# Editing a minibinder against a DUF488 domain-containing protein

The target is a DUF488 domain-containing protein from Planctomycetota.

Target sequence: MSVGIKTKSIYDEGTPGEGFRLLVMRRWPRGIRKTRIDEWDRDLSPSLGLLNDWIKKKIHFKEFKKRYVNEMRGSLQRQKIQLLAERAEKETIILLCHEEEDTYCHRKMLKELIDKCR

Starting binder: QHSLAHVRAVEESYLAMMDEDDAAAFLVMVPPPEEPGVSPEQVMAAMRKFMRKYMRRKRREQQQ

Folding the sequences together gives this model.
Amino acid sequence: MSVGIKTKSIYDEGTPGEGFRLLVMRRWPRGIRKTRIDEWDRDLSPSLGLLNDWIKKKIHFKEFKKRYVNEMRGSLQRQKIQLLAERAEKETIILLCHEEEDTYCHRKMLKELIDKCR
Amino acid sequence: QHSLAHVRAVEESYLAMMDEDDAAAFLVMVPPPEEPGVSPEQVMAAMRKFMRKYMRRKRREQQQ
């Protein structure tokens, strides 16, 4: 297995030894047992306000990405991203959220941020 | 020894070189100069560290 950051839907099947499973959601995903997750991190997920604006289609993806990236500039978020970048040199970390595909999901944006900090 | 104005000018210069995704990573790795407890020297050091990684990555991309 290659080390680094991977992304996956929490609703996709897990495999033993796939990596450190980091859930990046504000609310716990329906139907998911705690044993599916190694750590739950709300601070690296979009704020509730940003999620609400996105879900209600008040903003397009470009604005969603801009605001999400700006939220990740917080002192706590920067510290966590820097630590994840260090860990990803030595282990596989799987970023999980509920979206089926990466295309318009914060887990892909977060992976890109971490990879550029390596 | 760096003034705040100098640090901001250097930051603006580097950001102008970057696409949106690289700029986002820069701003994650480099603390804002106005953040409490952060000296201009610490911001400059963080910028130099990021720029070394950024330039290394860009050189690799050009060689492909």

All structures and outcomes described here are computed predictions that have not been verified by measurement.

## Step 1: Leu27→Tyr

Is the Leu27→Tyr variant predicted to outperform the starting design at binding?

Result: Yes, it outperforms, and becomes the best design so far. Position 27, in the binder's second helix, packs against the target's Arg73 both before and after the edit. Tyrosine's broad aromatic ring probably offers the arginine a better surface to lie against than leucine does.

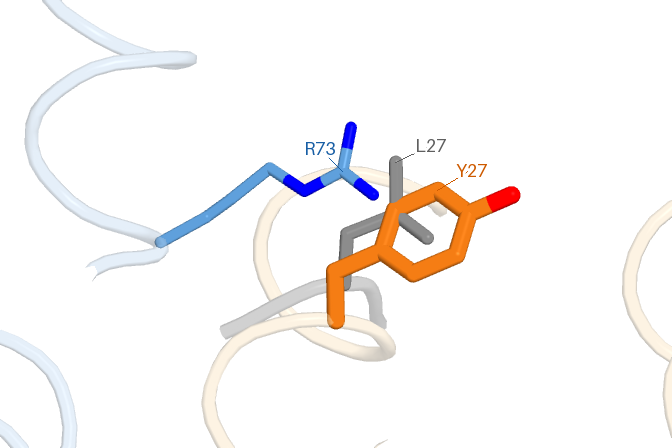
Leu27→Tyr beside the target's Arg73, with the old side chain in gray, the new one in orange and target residues in blue. In every panel, a dashed line is a polar contact in that particular model; the text follows the consensus of the predictions, so the two can differ.

## Step 2: Asp21→Glu/Asp22→Glu/Arg56→Lys

By the best estimate, does Asp21→Glu/Asp22→Glu/Arg56→Lys strengthen, weaken or preserve binding?

Result: It weakens binding, by this estimate, and is dropped. In the second helix, Glu21 keeps the salt bridge to the target's Lys65, but stops packing on Lys116 and comes near the like-charged Glu112. Glu22 loses the salt bridge to the target's Lys116. Position 56, in the third helix, has no stable contact either way. The longer acids may place their charges less well.

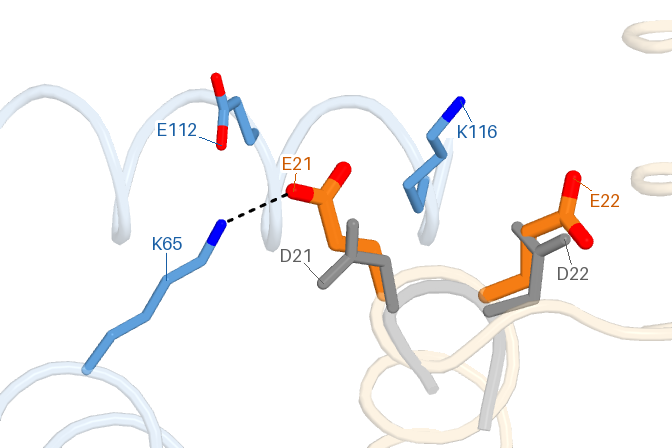
Asp21→Glu/Asp22→Glu with the target's Lys65, Glu112 and Lys116.

## Step 3: Tyr27→Phe/Pro31→Ala/Phe50→Leu

Which label fits the predicted effect of Tyr27→Phe/Pro31→Ala/Phe50→Leu: beneficial, detrimental or neutral?

Result: Detrimental, by a wide margin. The variant has no reliably modelled placement on the target and is set aside. Tyr27 loses its hydroxyl beside the target's Arg73. Pro31, in a loop, and Phe50, in the third helix, only grazed the target's Arg78 and Lys116, respectively, but may help shape the binder itself.

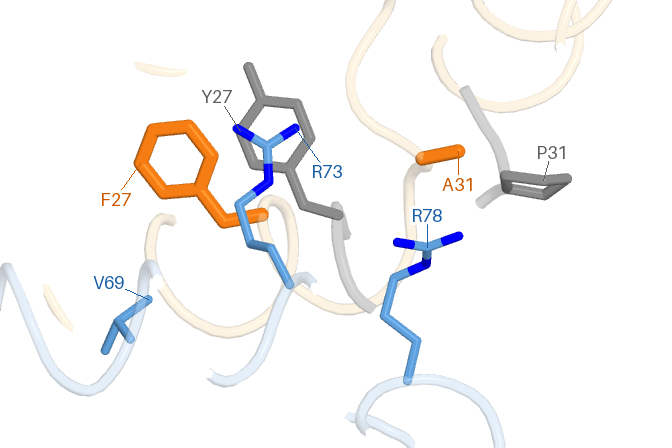
Tyr27→Phe/Pro31→Ala with the target's Val69, Arg73 and Arg78.

## Step 4: Asp21→Trp/Asp22→Trp/Met29→Asn

Is Asp21→Trp/Asp22→Trp/Met29→Asn predicted to bind more strongly than the best design so far?

Result: No, much more weakly, and it is discarded with its position on the target unresolved. Tryptophans cannot make the aspartates' salt bridges to the target's Lys65 and Lys116. Asparagine is also shorter and more polar than Met29, which packed against the target's Gln82 and Cys117 from the second helix. Either loss could matter.

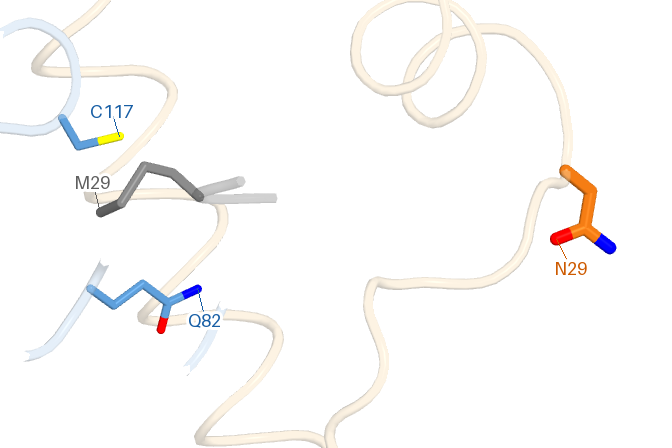
Met29→Asn with the target's Gln82 and Cys117.

## Step 5: Val28→Ile/Met29→Phe/Arg57→Tyr

Is the Val28→Ile/Met29→Phe/Arg57→Tyr variant expected to be a stronger binder?

Result: Yes, stronger, and all three edits carry forward. Val28, in the second helix, packed against the target's Arg78, Ile81, Leu113 and Cys117. Ile28 gives up Cys117 but reaches Met72 and Arg73, keeping a backbone hydrogen bond with Gln82. Phe29 adds the target's Ile81 and Ala85 to methionine's contacts.

In the third helix, Tyr57 still packs on the target's Lys116, shedding both arginine's like charge and its hydrogen bond to that residue's backbone. The binder's Lys53 gains a salt bridge with the target's Glu89. Fuller hydrophobic packing is a plausible reason for the gain, though no edit can be credited alone.

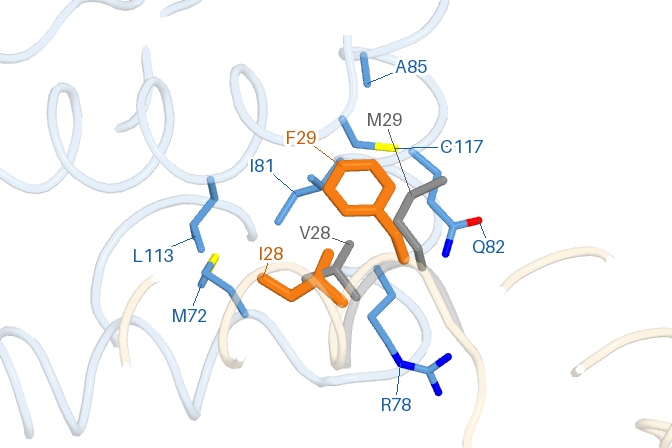
Val28→Ile/Met29→Phe among the target's Met72, Arg78, Ile81, Gln82, Ala85, Leu113 and Cys117.

## Step 6: Ala25→Glu/Pro32→Gln/Arg60→Trp

Does Ala25→Glu/Pro32→Gln/Arg60→Trp outperform the best design so far in predicted binding?

Result: No, it underperforms badly, finds no dependable binding position and is dropped. Ala25, in the second helix, packed against the target's Lys116 and may leave little room for a larger residue. Pro32 brushed the target's Arg78 from the loop. Removing Arg60's positive charge, in the third helix near the target's Arg118, does not rescue the combination.

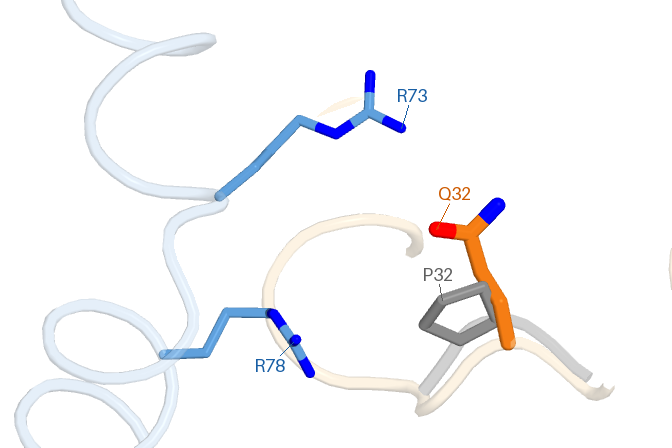
Pro32→Gln with the target's Arg73 and Arg78.

## Step 7: Tyr27→Glu/Tyr57→Arg/Arg60→Lys

Is Tyr27→Glu/Tyr57→Arg/Arg60→Lys estimated to strengthen, weaken or preserve binding?

Result: It weakens binding greatly, by this estimate, and is not kept. Glu27 packs on the target's Arg73 and adds a salt bridge to it. Arg57 regains its hydrogen bond to the backbone of the target's Lys116, along with the like-charge pairing, while Lys60 makes no lasting contact. The binder's Lys53 loses its bridge to the target's Glu89. An exposed salt bridge may be a poor substitute for the ring at 27.

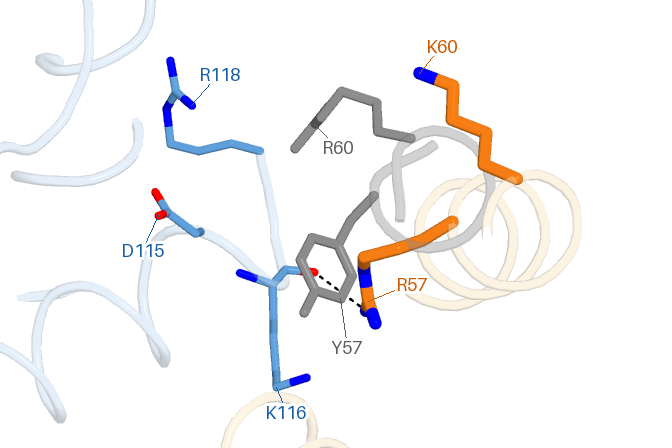
Tyr57→Arg/Arg60→Lys with the target's Asp115, Lys116 and Arg118.

## Step 8: Tyr27→Leu

Is Tyr27→Leu predicted to be beneficial, detrimental or neutral?

Result: Strongly detrimental, so tyrosine stays. Leucine still packs on the target's Arg73, although the bridge from the binder's Lys53 to the target's Glu89 disappears. This lone reversal agrees with step 1: touching Arg73 is apparently not enough, and tyrosine's flat ring, perhaps helped by its hydroxyl, seems to suit it better.

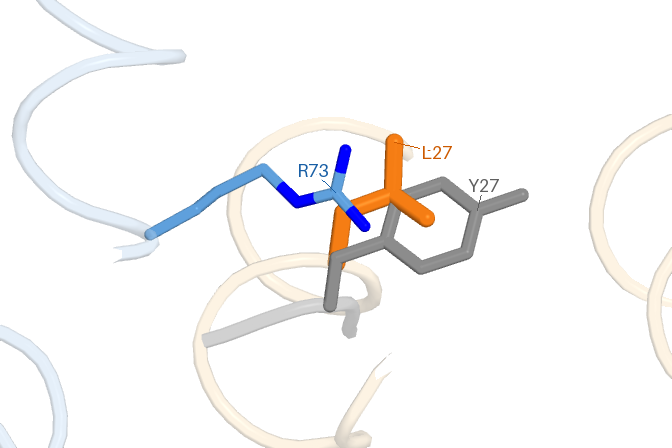
Tyr27→Leu beside the target's Arg73.

## Step 9: Phe29→Val

Is Phe29→Val modelled as a stronger binder than the best design so far?

Result: No, far weaker, with no convincing placement, and phenylalanine is retained. Its ring lay against the target's Ile81, Gln82, Ala85 and Cys117. Valine is hydrophobic too, but probably too short to cover that surface, and its branching is less favorable in a helix. The original, longer methionine did support a modelled complex.

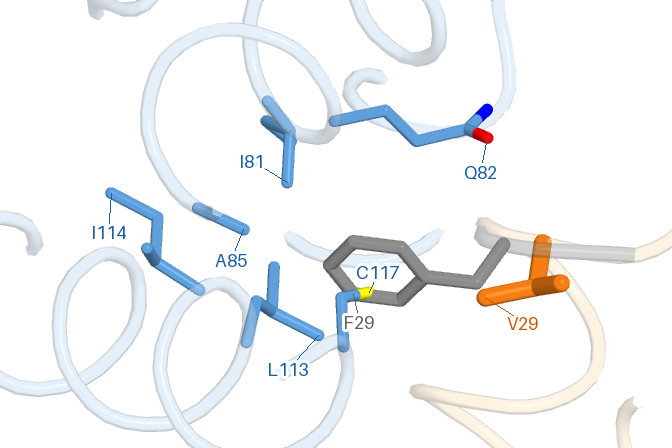
Phe29→Val with the target's Ile81, Gln82, Ala85 and Cys117.

## Step 10: Pro32→Glu

Is the Pro32→Glu variant predicted to be a stronger binder?

Result: No, it is a weaker one, so proline stays. Where proline only skimmed the target's Arg78, glutamate forms a salt bridge with Arg73, and the binder's Ile28 gains a backbone hydrogen bond with the target's Arg78. These contacts do not explain the decline. Proline's stiffening of the loop may be worth more than they are.

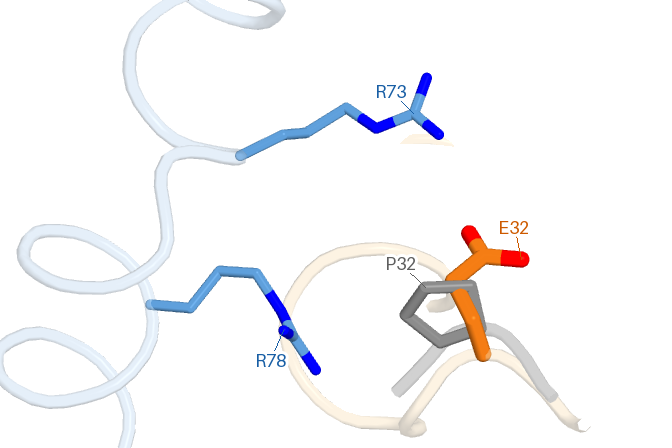
Pro32→Glu with the target's Arg73 and Arg78.

## Step 11: Ile28→Glu/Tyr57→Trp/Arg60→His

Is Ile28→Glu/Tyr57→Trp/Arg60→His expected to outperform the best design so far at binding?

Result: No, it falls far short and is discarded, its docking uncertain. Glu28 would put a charge among the target's hydrophobic Met72, Ile81 and Leu113, a likely cost despite the arginines nearby. The effects of a larger ring at 57, beside the target's Lys116, and histidine at 60, near its Arg118, cannot be separated from this.

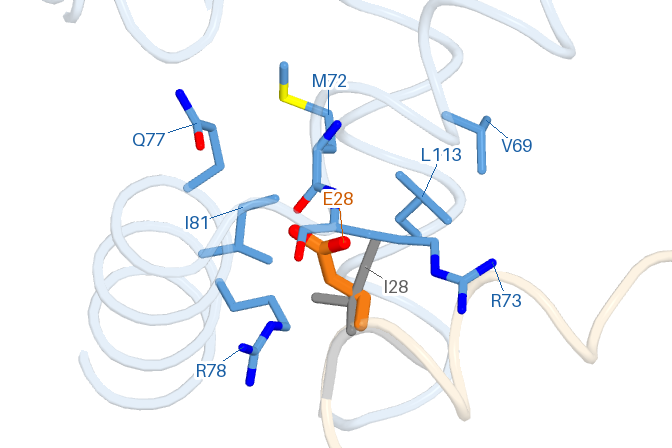
Ile28→Glu among the target's Met72, Arg73, Arg78, Ile81 and Leu113.

## Step 12: Phe29→Tyr/Pro32→Tyr/Arg56→Ala

Does the estimate have Phe29→Tyr/Pro32→Tyr/Arg56→Ala strengthening, weakening or preserving binding?

Result: Weakening it sharply, by this estimate. No trustworthy complex emerges, and the edits are dropped. Tyr29 brings a hydroxyl to the largely nonpolar patch around the target's Ile81 and Ala85, and the loop loses a proline. Alanine also cannot make the hydrogen bond that Arg56 now forms with the backbone of the target's Arg118. Any of these could contribute.

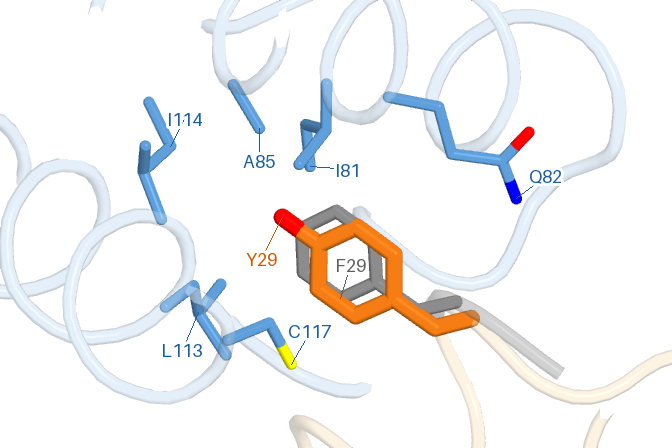
Phe29→Tyr with the target's Ile81, Gln82, Ala85 and Cys117.

## Step 13: Tyr27→Ala/Ile28→Gly/Arg56→His

Which describes the computed effect of Tyr27→Ala/Ile28→Gly/Arg56→His: beneficial, detrimental or neutral?

Result: Heavily detrimental. The variant cannot be placed with confidence and is not kept. It strips away the ring on the target's Arg73 and the side chain nestled among Met72, Ile81 and Leu113, while glycine probably loosens the binder's helix. His56 may also be too short to reach the backbone of the target's Arg118.

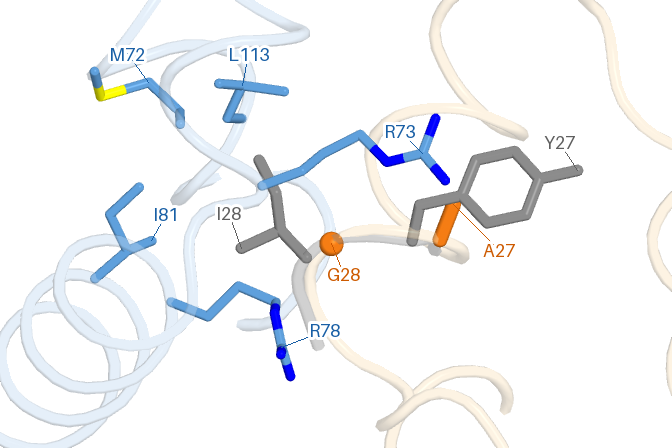
Tyr27→Ala/Ile28→Gly with the target's Met72, Arg73, Arg78, Ile81 and Leu113.

## Step 14: Tyr27→Gly/Ile28→Tyr/Tyr54→Ile

Is Tyr27→Gly/Ile28→Tyr/Tyr54→Ile a stronger binder than the best design so far, as predicted?

Result: No, much weaker, with no settled binding position, so it is set aside. Moving the tyrosine along by one residue removes the side chain packed on the target's Arg73 and may overfill the space beside Met72 and Ile81. Tyr54, in the third helix, had only slight contact with the target's Lys116, so its part is unclear.

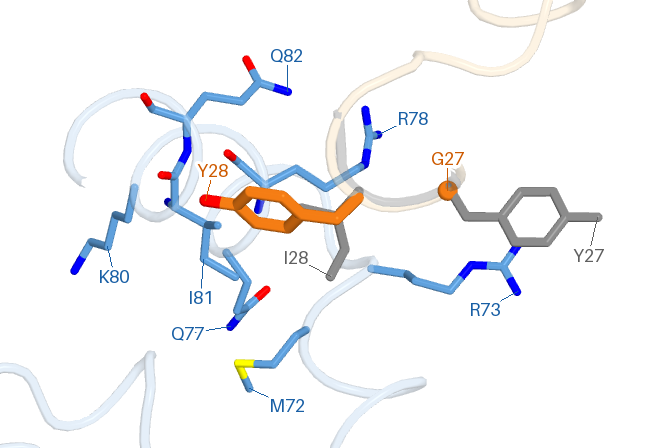
Tyr27→Gly/Ile28→Tyr with the target's Met72, Arg73, Arg78, Ile81 and Gln82.

## Step 15: Ala25→Asp/Pro32→Trp/Phe50→Leu

Is the Ala25→Asp/Pro32→Trp/Phe50→Leu variant modelled as a stronger binder?

Result: No, it is far weaker, lacks a reliable placement and is dropped. As in step 6, an acid at 25 beside the target's Lys116 accompanies the loss of Pro32, so their effects remain entangled. Phe50 now packs on the target's Cys117, and the smaller leucine may not preserve that contact.

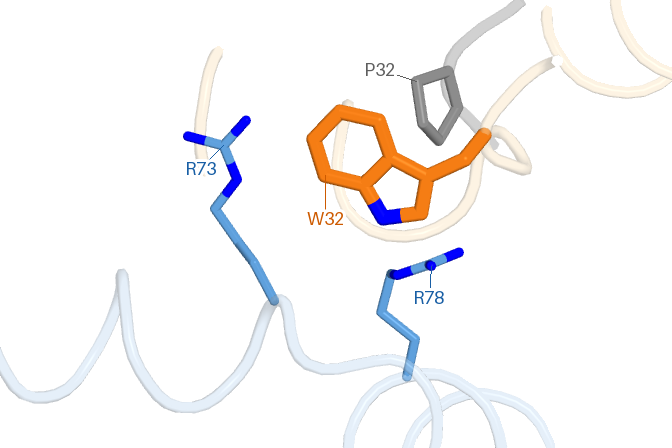
Pro32→Trp with the target's Arg73 and Arg78.

## Step 16: Lys53→Leu/Tyr57→Arg/Arg60→Lys

Is Lys53→Leu/Tyr57→Arg/Arg60→Lys predicted to outperform the best design so far at binding?

Result: Yes, it outperforms, and all three edits are kept. In the third helix, Leu53 gives up lysine's salt bridge to the target's Glu89 but packs on Arg118 as well as Cys117. Arg57 hydrogen-bonds to the backbone of the target's Lys116 despite their like charges, and Lys60 no longer sits close to the target's Arg118. The binder's Ile28 gains a backbone hydrogen bond with the target's Arg78, while Phe29 loses contact with the target's Ile81 and Gln82.

Nonpolar packing and less positive charge near the target's tail may explain the gain. Step 7 shared the edits at 57 and 60, which suggests that Tyr27→Glu was the liability there, although position 53 also differs.

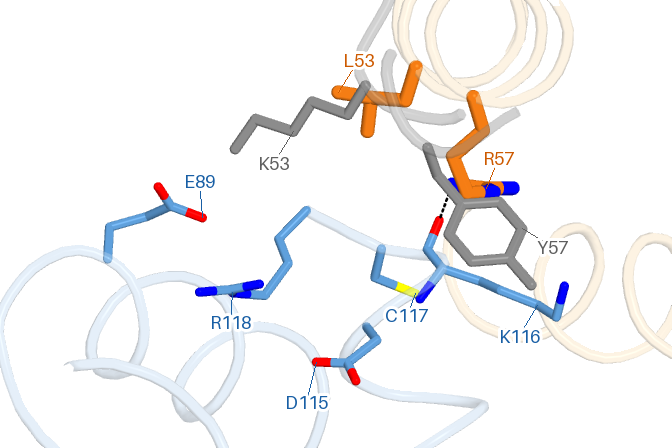
Lys53→Leu/Tyr57→Arg with the target's Glu89, Lys116, Cys117 and Arg118.

## Step 17: Pro31→Gln/Phe50→Tyr/Arg57→Asp

By the best estimate, does Pro31→Gln/Phe50→Tyr/Arg57→Asp strengthen, weaken or preserve binding?

Result: It weakens binding severely, by this estimate, leaving the docking unresolved, and is discarded. Aspartate complements the charge of the target's Lys116, but cannot donate arginine's hydrogen bond to its backbone. Tyrosine at 57 managed without that bond, so lost packing may matter more. Pro31 and Phe50 had only marginal target contact, yet changing them could disturb the binder's fold.

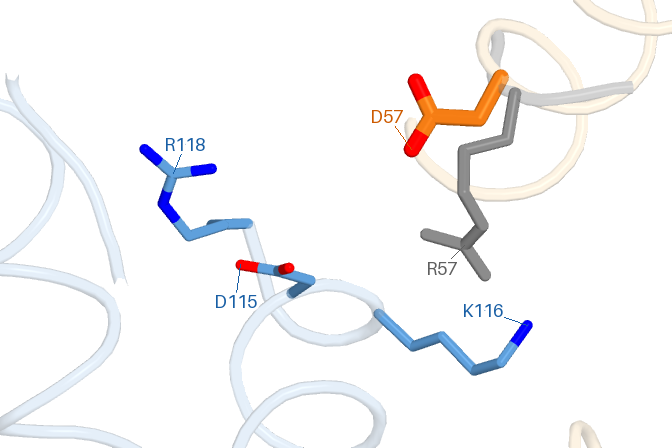
Arg57→Asp with the target's Asp115, Lys116 and Arg118.

## Step 18: Tyr27→Glu/Ile28→Val/Leu53→Lys

Is the predicted effect of Tyr27→Glu/Ile28→Val/Leu53→Lys beneficial, detrimental or neutral?

Result: Markedly detrimental, with no credible placement, so the edits are not kept. The ring on the target's Arg73 is gone, valine offers less bulk toward its Met72, and lysine returns a positive charge near its Arg118. Val28 and Lys53 both supported earlier complexes, which casts suspicion on Glu27 without isolating it.

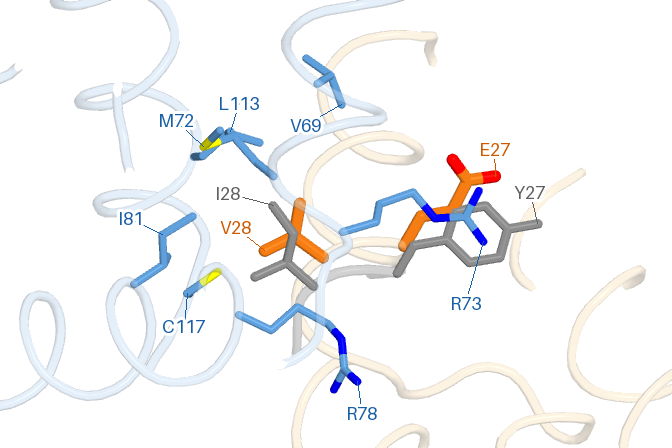
Tyr27→Glu/Ile28→Val with the target's Met72, Arg73, Arg78, Ile81 and Leu113.

## The overall best design

The best design comes from step 16. It carries Leu27→Tyr/Val28→Ile/Met29→Phe/Lys53→Leu/Arg60→Lys, has a confidently modelled interface and is predicted to bind far better than the start.

Final binder: QHSLAHVRAVEESYLAMMDEDDAAAFYIFVPPPEEPGVSPEQVMAAMRKFMRLYMRRKRKEQQQ

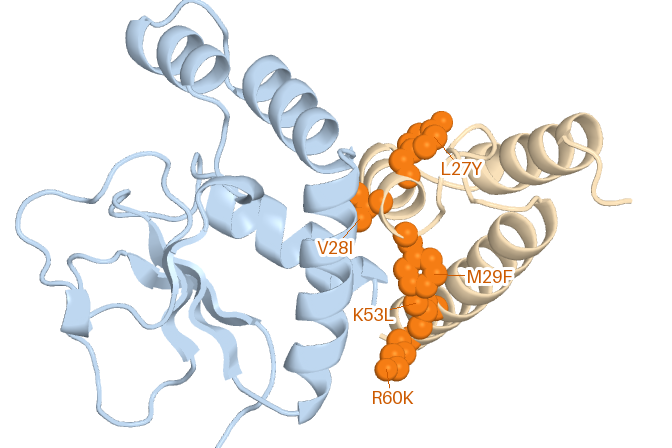
The whole final complex, with the target in pale blue, the binder in pale orange and side chains that differ from the start as orange spheres.

## What does this target want from a binder?

The predictions favor an interface centered on the binder's second helix. Single edits support tyrosine at 27, against the target's Arg73, and a large hydrophobic residue at 29, against its Cys117. Combined edits support isoleucine at 28, among the target's Met72, Arg73, Arg78, Ile81 and Leu113, and leucine at 53 with arginine at 57, along the target's Lys116, Cys117 and Arg118.

Around this center, the favored design keeps the binder's small Ala24 and Ala25 against the target's Val69 and Lys116. The binder's Asp21, Asp22 and Glu35 form salt bridges with the target's Lys65, Lys116 and Arg78, respectively.

The predictions disfavor trimming the side chains at 27 and 29 or replacing Pro32. With less certainty, they also disfavor replacing Pro31 or Phe50, and putting glycine, a charge or a bulky ring at 28. Although the site is rich in positive charge, every variant with a newly placed acid fared worse, even when it gained a salt bridge.